Biochemist: The target is a putative addiction module antidote protein from Bacteria.

Target: MIKLSPYDTAHHLDSEEMIKEYLAATCEDGTPAEIARALGTIARARGITELSQKTGLPRQTIYKALSGEGNPELATITKVADALGLQLKIVPATKNKKDAA

Starting antibody Fv, the first template: VH: DVQLQESGPSLVKPSQTLSLTCSVTGDSFSSEDWSWIRKFPGNRLEYMGYVSKDGSTYYNPSLKSRISITRDTSKNQYYLDLNSVTTEDTATYYCANKHLVYWGQGTLVTVSA VL: DIVLTQSPATLSVTPGNSVSLSCRASQSIQVFLHWYQQKSHESPRLLIKYAKLRHSGIPSRFSGSGSGTDFTLSINSVETEDFGMYFCQQSFQLPLTFGGGTKLEIK

Predicted structure:
């Protein structure tokens, strides 16, 4: 199961600026699993219960979608991102990023 | 805009307690957690621990029985006490914020008979 | 404790050349790896946050890469003020730990 230390990385992410920096670093070249896990860490920093209420998704659905394991639905990721104040965008490829993983 | 300054004795005898003060200026003392780090001769850095805004603490297990970190919000200061020092505790001691972004200048403490 | 292993221990370089410094973690730390510079008689200076993001005011010749266990700090066109010690530090779990450092010196 998940290894829990007394120090959850979500506690490190204790400001909007740090959350934005962490997400920017992950999304620049992260795999889908890494991006999902990063959103999960942010969700824990903000509060899963509040996120569940904002999105209308059950808590377990959020946990599974953002674990970095499995195949989360795009609709789920979009709802979570929106509730976190983030926006998913698809931009035209100007560099060869689409198959970097 | 945060500034940290360590103060305290530069020489401590073995078996005594090393006591240092960190004075913090700027607008964030009461809202932040504060850390102590030391650097040994030979460039090895060791994270010693922190004190939270609510007064709770974390201590590196390597030091747990000898270390105490406390804070005084009314003075914008926090403190390191390291008991029963030996010459192996000779190091430059730094105070820093929780995320290790702001560091003091460091103070060399020599433990010598 | 998470062990961070930096290599090489010393790196001699002529100013103007580019270098890469390595940091390897004993277990995955995701992107919770940060890079510091420390010159003689100074406190550590944060260079790179979360493996890849330059801290405010850091020159663009510094860049970072990696995730998981293998991380690299790159310095394009080393300048004379860049000589000194470089440390990696992880914020994935307590105690926070530092690598043993790489000394960058003039060749």
């Amino acid at each position: 199961m998940i290894k829990l230390s007394p120090y959850d990385t979500a506690h490190h992410l204790d400001s909007e600026e740090m959350i934005k920096e962490y997400l920017a670093a992950t999304c620049e070249d992260g795999t889908p699993a890494e991006i999902a896990r990063a959103l999960g860490t942010i969700a824990r920093a903000r509060g899963i219960t509040e996120l569940s209420q904002k999105t209308g998704l059950p808590r377990q659905t959020i946990y599974k979608a953002l674990s970095g394991e499995g195949n989360p639905e795009l609709a789920t990721i979009t709802k979570v991102a929106d509730a976190l104040g983030l926006q998913l965008k698809i931009v035209p490829a100007t560099k060869n990023k689409k198959d970097a993983a | 805009d945060v500034q940290l300054q360590e103060s305290g004795p530069s020489l401590v005898k073995p078996s005594q307690t090393l006591s240092l003060t960190c004075s913090v200026t700027g607008d964030s003392f009461s809202s932040e957690d504060w850390s102590w780090i030391r650097k040994f001769p030979g460039n090895r850095l060791e994270y010693m621990g922190y004190v939270s805004k609510d007064g709770s603490t974390y201590y590196n297990p390597s030091l747990k029985s000898r270390i105490s970190i406390t804070r005084d919000t009314s003075k914008n200061q926090y403190y390191l006490d390291l008991n029963s020092v030996t010459t192996e505790d000779t190091a430059t001691y730094y105070c820093a914020n929780k995320h290790l972004v702001y560091w003091g200048q460091g103070t060399l403490v020599t433990v010598s008979a | 404790d998470i062990v961070l292993t930096q290599s090489p221990a010393t790196l001699s370089v002529t100013p103007g050349n580019s270098v890469s410094l390595s940091c390897r973690a004993s277990q995955s730390i995701q992107v919770f790896l940060h890079w510091y510079q420390q010159k003689s008689h100074e406190s550590p200076r944060l260079l790179i946050k979360y493996a890849k993001l330059r801290h405010s005011g850091i020159p663009s010749r510094f860049s970072g890469s990696g995730s998981g266990t293998d991380f690299t700090l790159s310095i394009n066109s080393v300048e004379t003020e860049d000589f000194g010690m470089y440390f990696c530090q992880q914020s994935f779990q307590l105690p926070l730990t530092f690598g043993g450092g790489t000394k960058l010196e003039i060749k």

Structures and effects alike are computed, not measured: each effect comes from comparing the interface scores that a structure prediction model gives to two designs. Residues are numbered sequentially along each chain, and each variant is judged against the template, the best design so far. The first edit is light Gln93→Leu, in CDR-L3. The glutamine makes only marginal contact with target Tyr7. What does leucine do there?

Structural biologist: The variant is predicted to bind worse, so the template stays. Leu93 actually gains a packing contact with target Tyr7. The contacts therefore don't explain the loss; they only show that added greasy contact is not enough by itself.

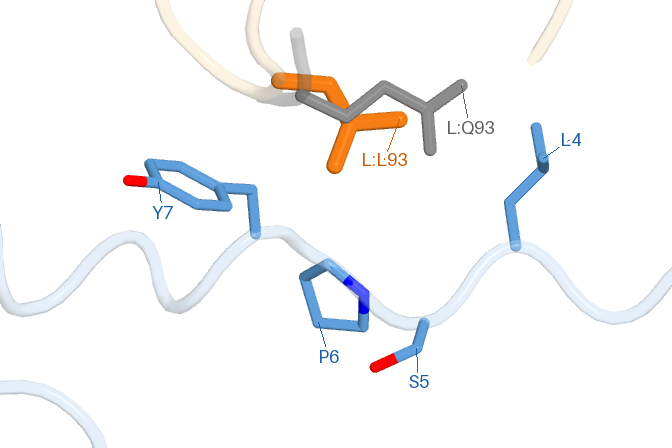
Close-up of light Gln93→Leu, with the old side chain in gray, the new one in orange and target Leu4, Ser5, Pro6 and Tyr7 in blue. These views use one predicted model apiece and draw its polar contacts as dashes; the text follows the consensus of the predictions, so the two can differ.

Biochemist: Next comes light Gln30→Trp, in CDR-L1, on the same template. Gln30 sits at the edge of target Tyr22 and Arg37 without holding either firmly. How does the much larger aromatic ring fare?

Structural biologist: It makes almost no difference to the predicted affinity, and the template is kept. Trp30 packs against target Arg37, and light Leu53 picks up a contact with target Ala25. Perhaps these gains are offset by costs elsewhere, but the contacts don't show any.

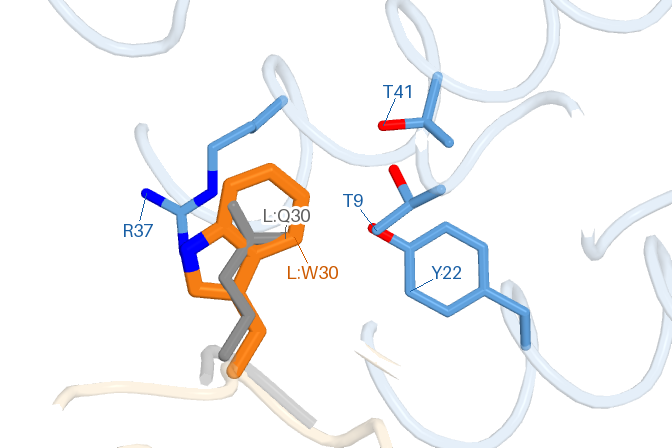
Close-up of light Gln30→Trp with target Thr9, Tyr22, Arg37 and Thr41.

Biochemist: Now light Leu94→His, in CDR-L3. In the template, Leu94 packs against target Tyr7, which lies in a loop. What follows when a polar ring replaces the aliphatic chain?

Structural biologist: The modelled interface neither improves nor deteriorates noticeably, so the template is unchanged. His94 has no lasting contact with the target. Since losing the packing on target Tyr7 costs so little, that contact probably contributes little to the score.

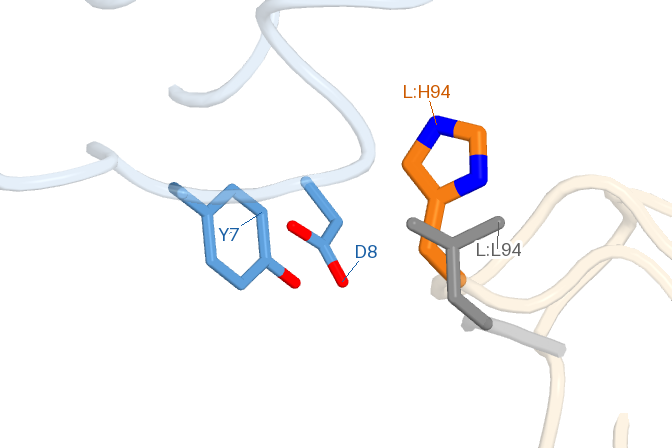
Close-up of light Leu94→His with target Tyr7 and Asp8.

Biochemist: Light Phe32→Arg moves us back to CDR-L1. Phe32 packs on three target residues, Thr9, His12 and Tyr22. Can a long, charged side chain take its place?

Structural biologist: The edit is predicted to destabilize the complex strongly, and the template stands. The model can't place the variant with confidence, so no contacts for Arg32 can be trusted. A likely reason is that a positive charge is a poor substitute for an aromatic ring among these target residues.

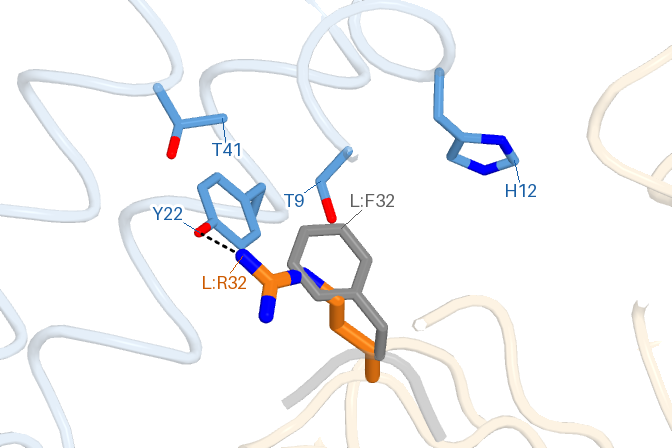
Close-up of light Phe32→Arg with target Thr9, His12, Tyr22 and Thr41.

Biochemist: Light Leu94→Phe returns to the CDR-L3 residue that packs on target Tyr7, this time with an aromatic side chain. Does the ring change the picture?

Structural biologist: By the score, this variant and the template are about equal, so nothing is carried forward. Phe94 doesn't keep a stable contact with target Tyr7. Together with the histidine result, this suggests that position 94 tolerates quite different side chains and has little influence on predicted affinity.

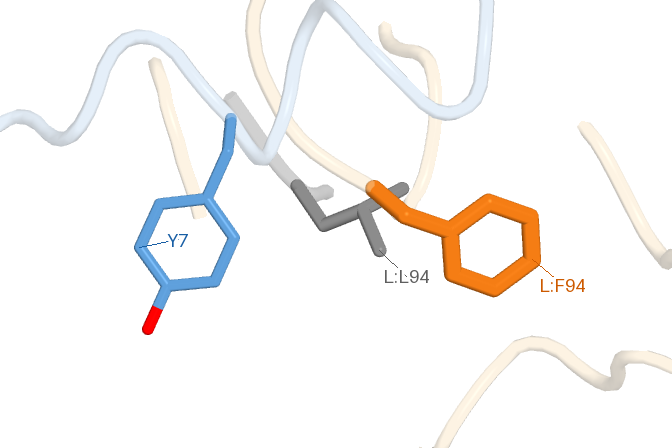
Close-up of light Leu94→Phe with target Tyr7.

Biochemist: The next edit is light Tyr50→Leu, in CDR-L2. Tyr50 hydrogen-bonds to target His12 and packs on target His12, Leu13, Glu21 and Tyr22. Leucine is greasy too, but has no hydroxyl and no ring. What is the result?

Structural biologist: It is expected to reduce affinity, and Tyr50 stays in the template. Leu50 still packs on target Glu21 and Tyr22 but loses its contacts with target His12 and Leu13. Light Gln30 gains a hydrogen bond to target Tyr22, while heavy His99 loses its bond to the backbone of target His12. The likely reason is that leucine can't replace tyrosine's combination of ring and polar group.

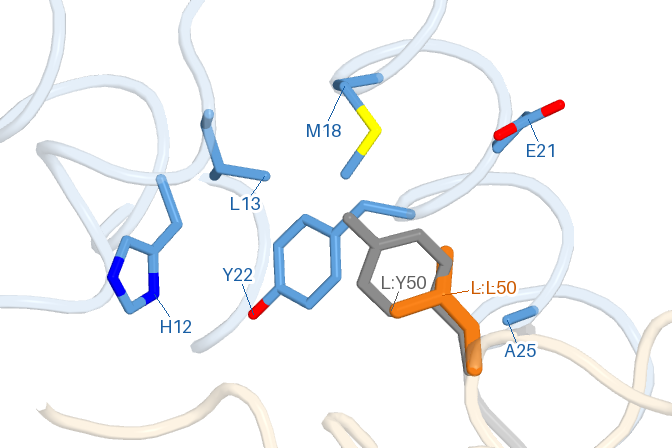
Close-up of light Tyr50→Leu with target His12, Leu13, Met18, Glu21, Tyr22 and Ala25.

Biochemist: Light Phe32→Gln tests the CDR-L1 position again. The phenylalanine covers target Thr9, His12 and Tyr22; glutamine is polar but uncharged. Is that acceptable?

Structural biologist: The modelled interface deteriorates, though less than with arginine, and the template is retained. Gln32 still reaches target Thr9 and Tyr22 but not His12. Light Phe92 also lets go of target Thr9, while light Gln30 gains a hydrogen bond to target Tyr22. Losing the aromatic surface probably costs more than the new bond returns.

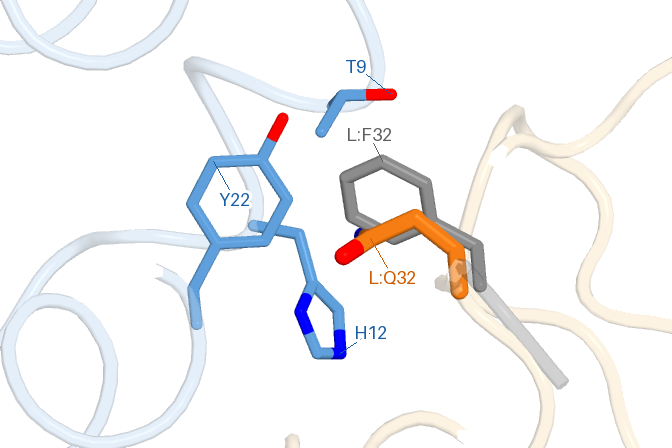
Close-up of light Phe32→Gln with target Thr9, His12 and Tyr22.

Biochemist: Light Tyr50→Ile puts a branched aliphatic side chain where the CDR-L2 tyrosine bonds to target His12 and packs on target His12, Leu13, Glu21 and Tyr22. What do the predictions say?

Structural biologist: This variant is far inferior by the score, and the template doesn't change. No reliable placement emerges, so there are no new contacts to interpret. As with leucine, the edit removes both the ring and the hydroxyl, which is the probable source of the loss.

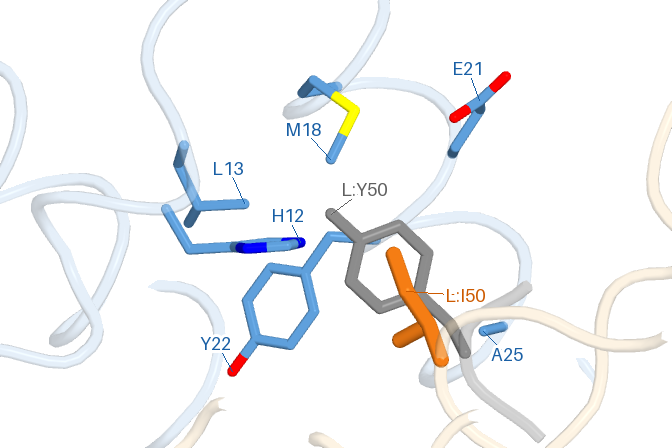
Close-up of light Tyr50→Ile with target His12, Leu13, Met18, Glu21, Tyr22 and Ala25.

Biochemist: Light Tyr50→Ala goes further at the same site, cutting the side chain back to a methyl group. Everything Tyr50 does with target His12, Leu13, Glu21 and Tyr22 is at stake. How does it fare?

Structural biologist: It is predicted to bind much worse, so Tyr50 remains. Here too the model gives no trustworthy arrangement of the complex. Alanine is probably too small to replace the tyrosine's contacts, and it has no polar group for target His12.

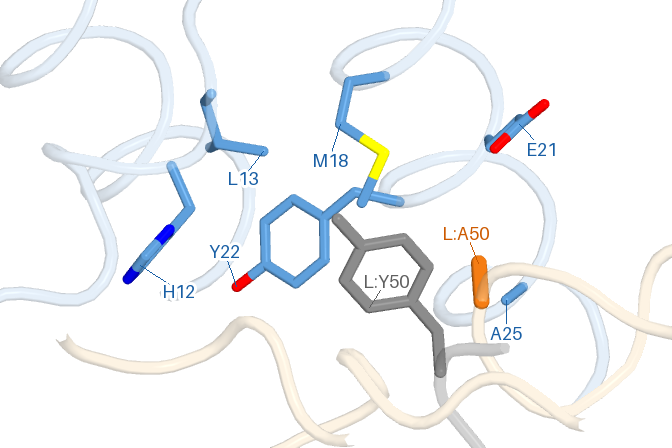
Close-up of light Tyr50→Ala with target His12, Leu13, Met18, Glu21, Tyr22 and Ala25.

Biochemist: In CDR-L3, light Ser91→Leu replaces a small polar residue that lies near target Tyr7, Thr9 and His12 but has little contact with them. What does the larger, greasy side chain bring?

Structural biologist: Predicted affinity stays about level, and the edit isn't carried forward. Leu91 packs on target His12, and its backbone makes a hydrogen bond to that residue. Meanwhile, heavy His99 loses its own packing on target His12. One contact seems to be exchanged for another, which fits a neutral result.

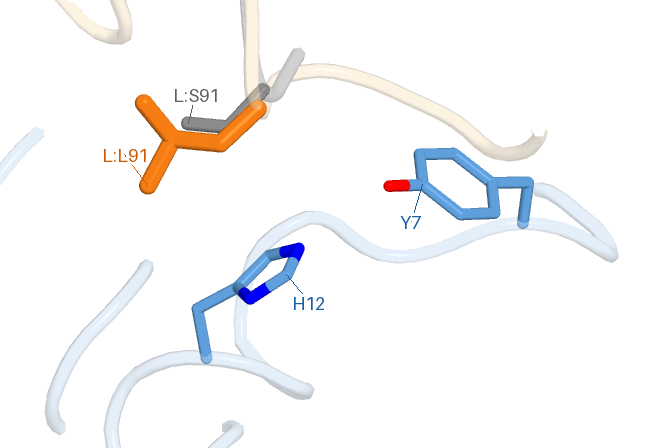
Close-up of light Ser91→Leu with target Tyr7 and His12.

Biochemist: Light Gln30→Tyr revisits the CDR-L1 residue beside target Tyr22 and Arg37. Tyrosine is aromatic like tryptophan, but smaller and with a hydroxyl. Does it behave the same way?

Structural biologist: No. The edit is predicted to destabilize the complex severely, and the template keeps Gln30. The predicted pose is too uncertain to yield contacts. Nothing in the modelled contacts explains why tyrosine fails where tryptophan is neutral, so a general rule about aromatics here would be unsafe.

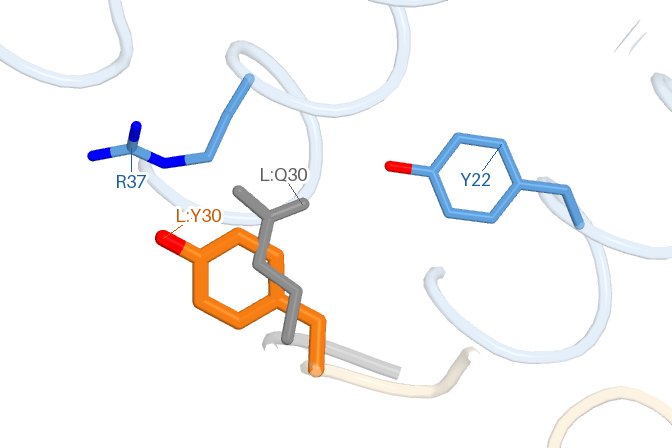
Close-up of light Gln30→Tyr with target Tyr22 and Arg37.

Biochemist: The one heavy-chain edit so far is heavy Tyr58→Phe, in CDR-H2. Tyr58 has no stable contact with the target, and the edit only removes its hydroxyl. Does that matter?

Structural biologist: The score hardly moves, so the template is left as it is. Phe58 doesn't touch the target steadily either. A residue away from the modelled interface would be expected to have little effect when changed this mildly.

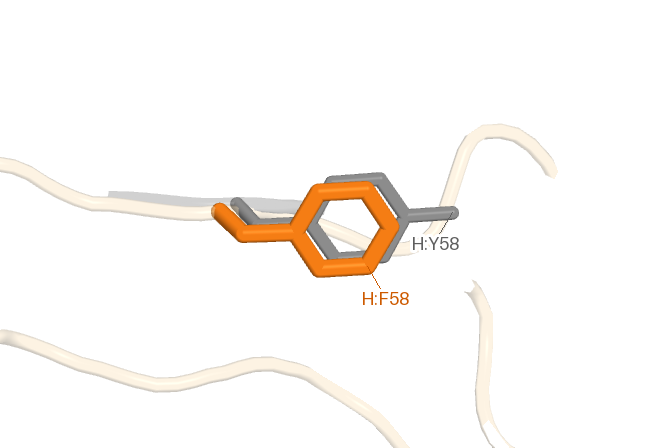
Close-up of heavy Tyr58→Phe, with no target residue close enough to be drawn.

Biochemist: Light Leu53→Ala shortens a CDR-L2 side chain that packs on target Glu21, a helix residue. What happens when most of that side chain is removed?

Structural biologist: The variant is predicted to bind better and becomes the new template. Ala53 still packs on target Glu21. Around it, light Gln30 now packs on target Arg37, light Val31 on target Ala25, and light Lys49 gains a salt bridge with target Glu17. A plausible reason is that a bulky greasy side chain suits an acidic residue poorly, and a smaller one lets neighbours make better contacts.

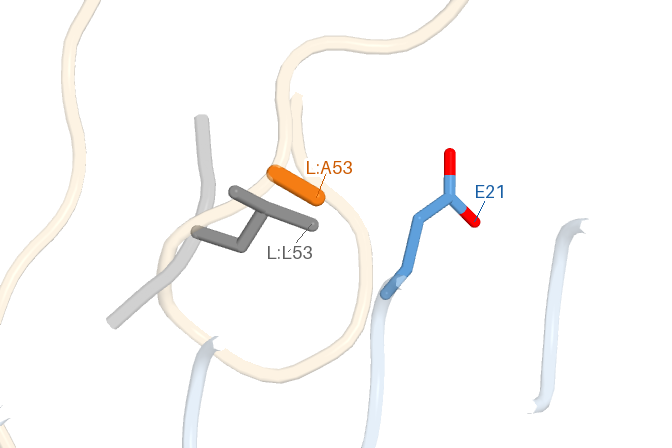
Close-up of light Leu53→Ala with target Glu21.

Biochemist: With Ala53 in the template, light Phe32→Trp enlarges the aromatic side chain in CDR-L1. In this template, Phe32 packs on target Thr9 and Tyr22. Is there room for tryptophan?

Structural biologist: Apparently so: the edit is expected to enhance affinity, and Trp32 joins Ala53 in the template. Trp32 packs on target Thr9, His12, Leu13 and Tyr22. Light Ser91 loses packing on target His12, and light Phe92 on target Thr9. The broader ring's added contacts probably outweigh those losses.

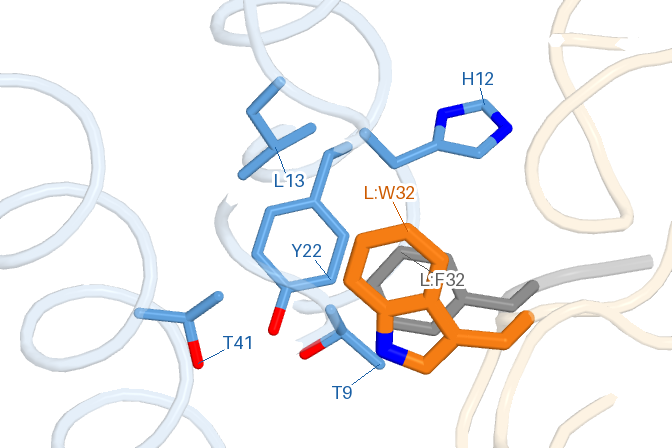
Close-up of light Phe32→Trp with target Thr9, His12, Leu13, Tyr22 and Thr41.

Biochemist: On this updated template, light Val31→Leu adds a little length in CDR-L1. Val31 packs on target Tyr22 and Ala25. What does the small enlargement do?

Structural biologist: The variant is inferior by the score, so Val31 stays. Leu31 keeps target Ala25 and reaches Thr26, but gives up Tyr22. Light Tyr50 loses target Met18, and light Lys52 loses both its hydrogen bond to the backbone of target Ala25 and its packing on target Glu28. The extra bulk may disturb these neighbours.

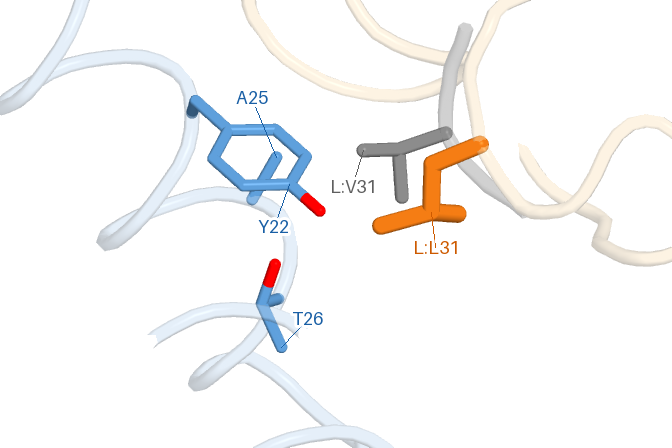
Close-up of light Val31→Leu with target Tyr22, Ala25 and Thr26.

Biochemist: Light Phe92→Tyr adds a hydroxyl in CDR-L3. Phe92 now only grazes target Tyr7 and Thr9. Does the polar group find a use?

Structural biologist: There is no meaningful change in predicted affinity, and the template carries on with Phe92. Tyr92 remains just as peripheral to target Tyr7 and Thr9. Heavy Lys98 gains packing on target His11, without visible benefit. The hydroxyl probably has no strong partner here.

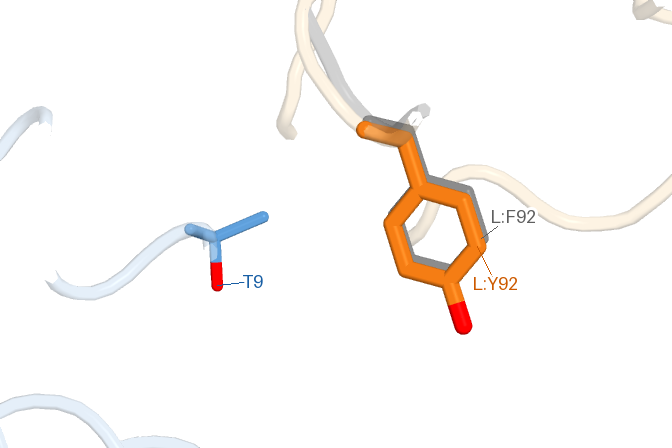
Close-up of light Phe92→Tyr with target Thr9.

Biochemist: Light Trp32→Leu asks whether the CDR-L1 position needs a ring or just a greasy side chain. Trp32 packs on target Thr9, His12, Leu13 and Tyr22. What is the verdict?

Structural biologist: The modelled interface deteriorates sharply, and Trp32 is kept. Leu32 holds only target Thr9 and Tyr22. Light Gln30 trades its packing on target Arg37 for a hydrogen bond to target Tyr22, light Lys52 gains a salt bridge with target Glu28, and the backbone of light Ser91 loses its hydrogen bond to target Tyr7. Greasiness without a broad aromatic surface seems insufficient.

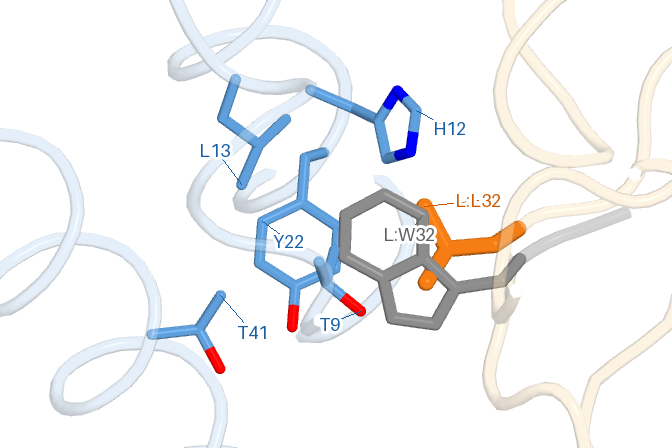
Close-up of light Trp32→Leu with target Thr9, His12, Leu13, Tyr22 and Thr41.

Biochemist: The next edit is light Ser91→Glu, in CDR-L3. The backbone of Ser91 hydrogen-bonds to target Tyr7. What does a negative charge do at this position?

Structural biologist: It is predicted to bind far worse, and the template keeps Ser91. Glu91 packs on target His12, but the backbone bond to target Tyr7 is gone. Heavy His99 loses its bond to the backbone of target His12, light Gln30 its packing on target Arg37, and light Tyr50 its packing on target Leu13. An acidic side chain is probably unwelcome near a target surface that includes Asp14 and Glu21.

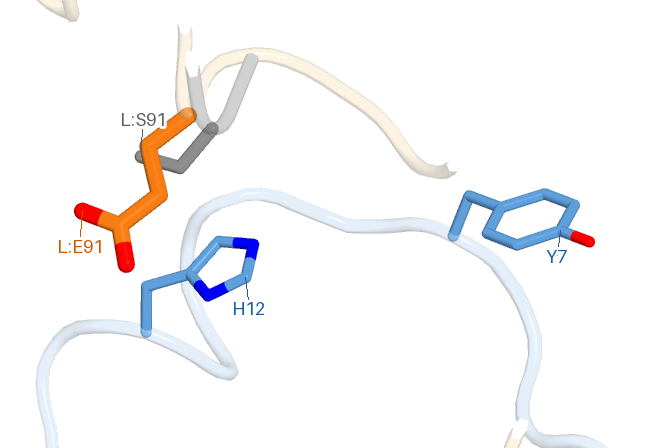
Close-up of light Ser91→Glu with target Tyr7 and His12.

Biochemist: That is the last variant. Which design finishes as the best?

Structural biologist: The template with light Leu53→Ala and light Phe32→Trp. It is predicted to bind far better than the starting design, and its modelled interface is confident.

Final design: VH: DVQLQESGPSLVKPSQTLSLTCSVTGDSFSSEDWSWIRKFPGNRLEYMGYVSKDGSTYYNPSLKSRISITRDTSKNQYYLDLNSVTTEDTATYYCANKHLVYWGQGTLVTVSA VL: DIVLTQSPATLSVTPGNSVSLSCRASQSIQVWLHWYQQKSHESPRLLIKYAKARHSGIPSRFSGSGSGTDFTLSINSVETEDFGMYFCQQSFQLPLTFGGGTKLEIK

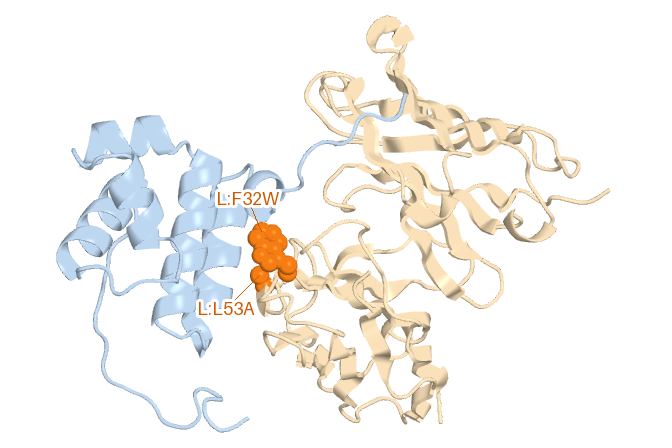
The whole final complex, with the target in pale blue, the binder in pale orange and the side chains that differ from the start as orange spheres.

Biochemist: What, then, does this target want from a binder?

Structural biologist: The predictions favor a broad aromatic side chain at light position 32, over target Thr9, His12, Leu13 and Tyr22. Tryptophan does best, phenylalanine is next, and arginine, glutamine and leucine all lose. They favor tyrosine at light 50, where it both packs and hydrogen-bonds to target His12; no aliphatic replacement holds up. At light 53, beside target Glu21, small alanine beats leucine, and at light 31 compact valine beats leucine.

Charge matters as well. In the final model, heavy Lys98 pairs with target Asp14, light Lys49 with Glu21 and light Lys52 with Asp29, while heavy His99 hydrogen-bonds to target His12 and Asp14. None of these four was varied, so their importance is inferred from contacts alone. Basic side chains appear to suit the acidic patches, but arginine does not suit the aromatic site at light 32.

What to avoid is an acid at light 91, although leucine is tolerated there in the starting design, and leucine at light 93. Light 94 is permissive, and light 30 is unpredictable: tryptophan is neutral, tyrosine harmful.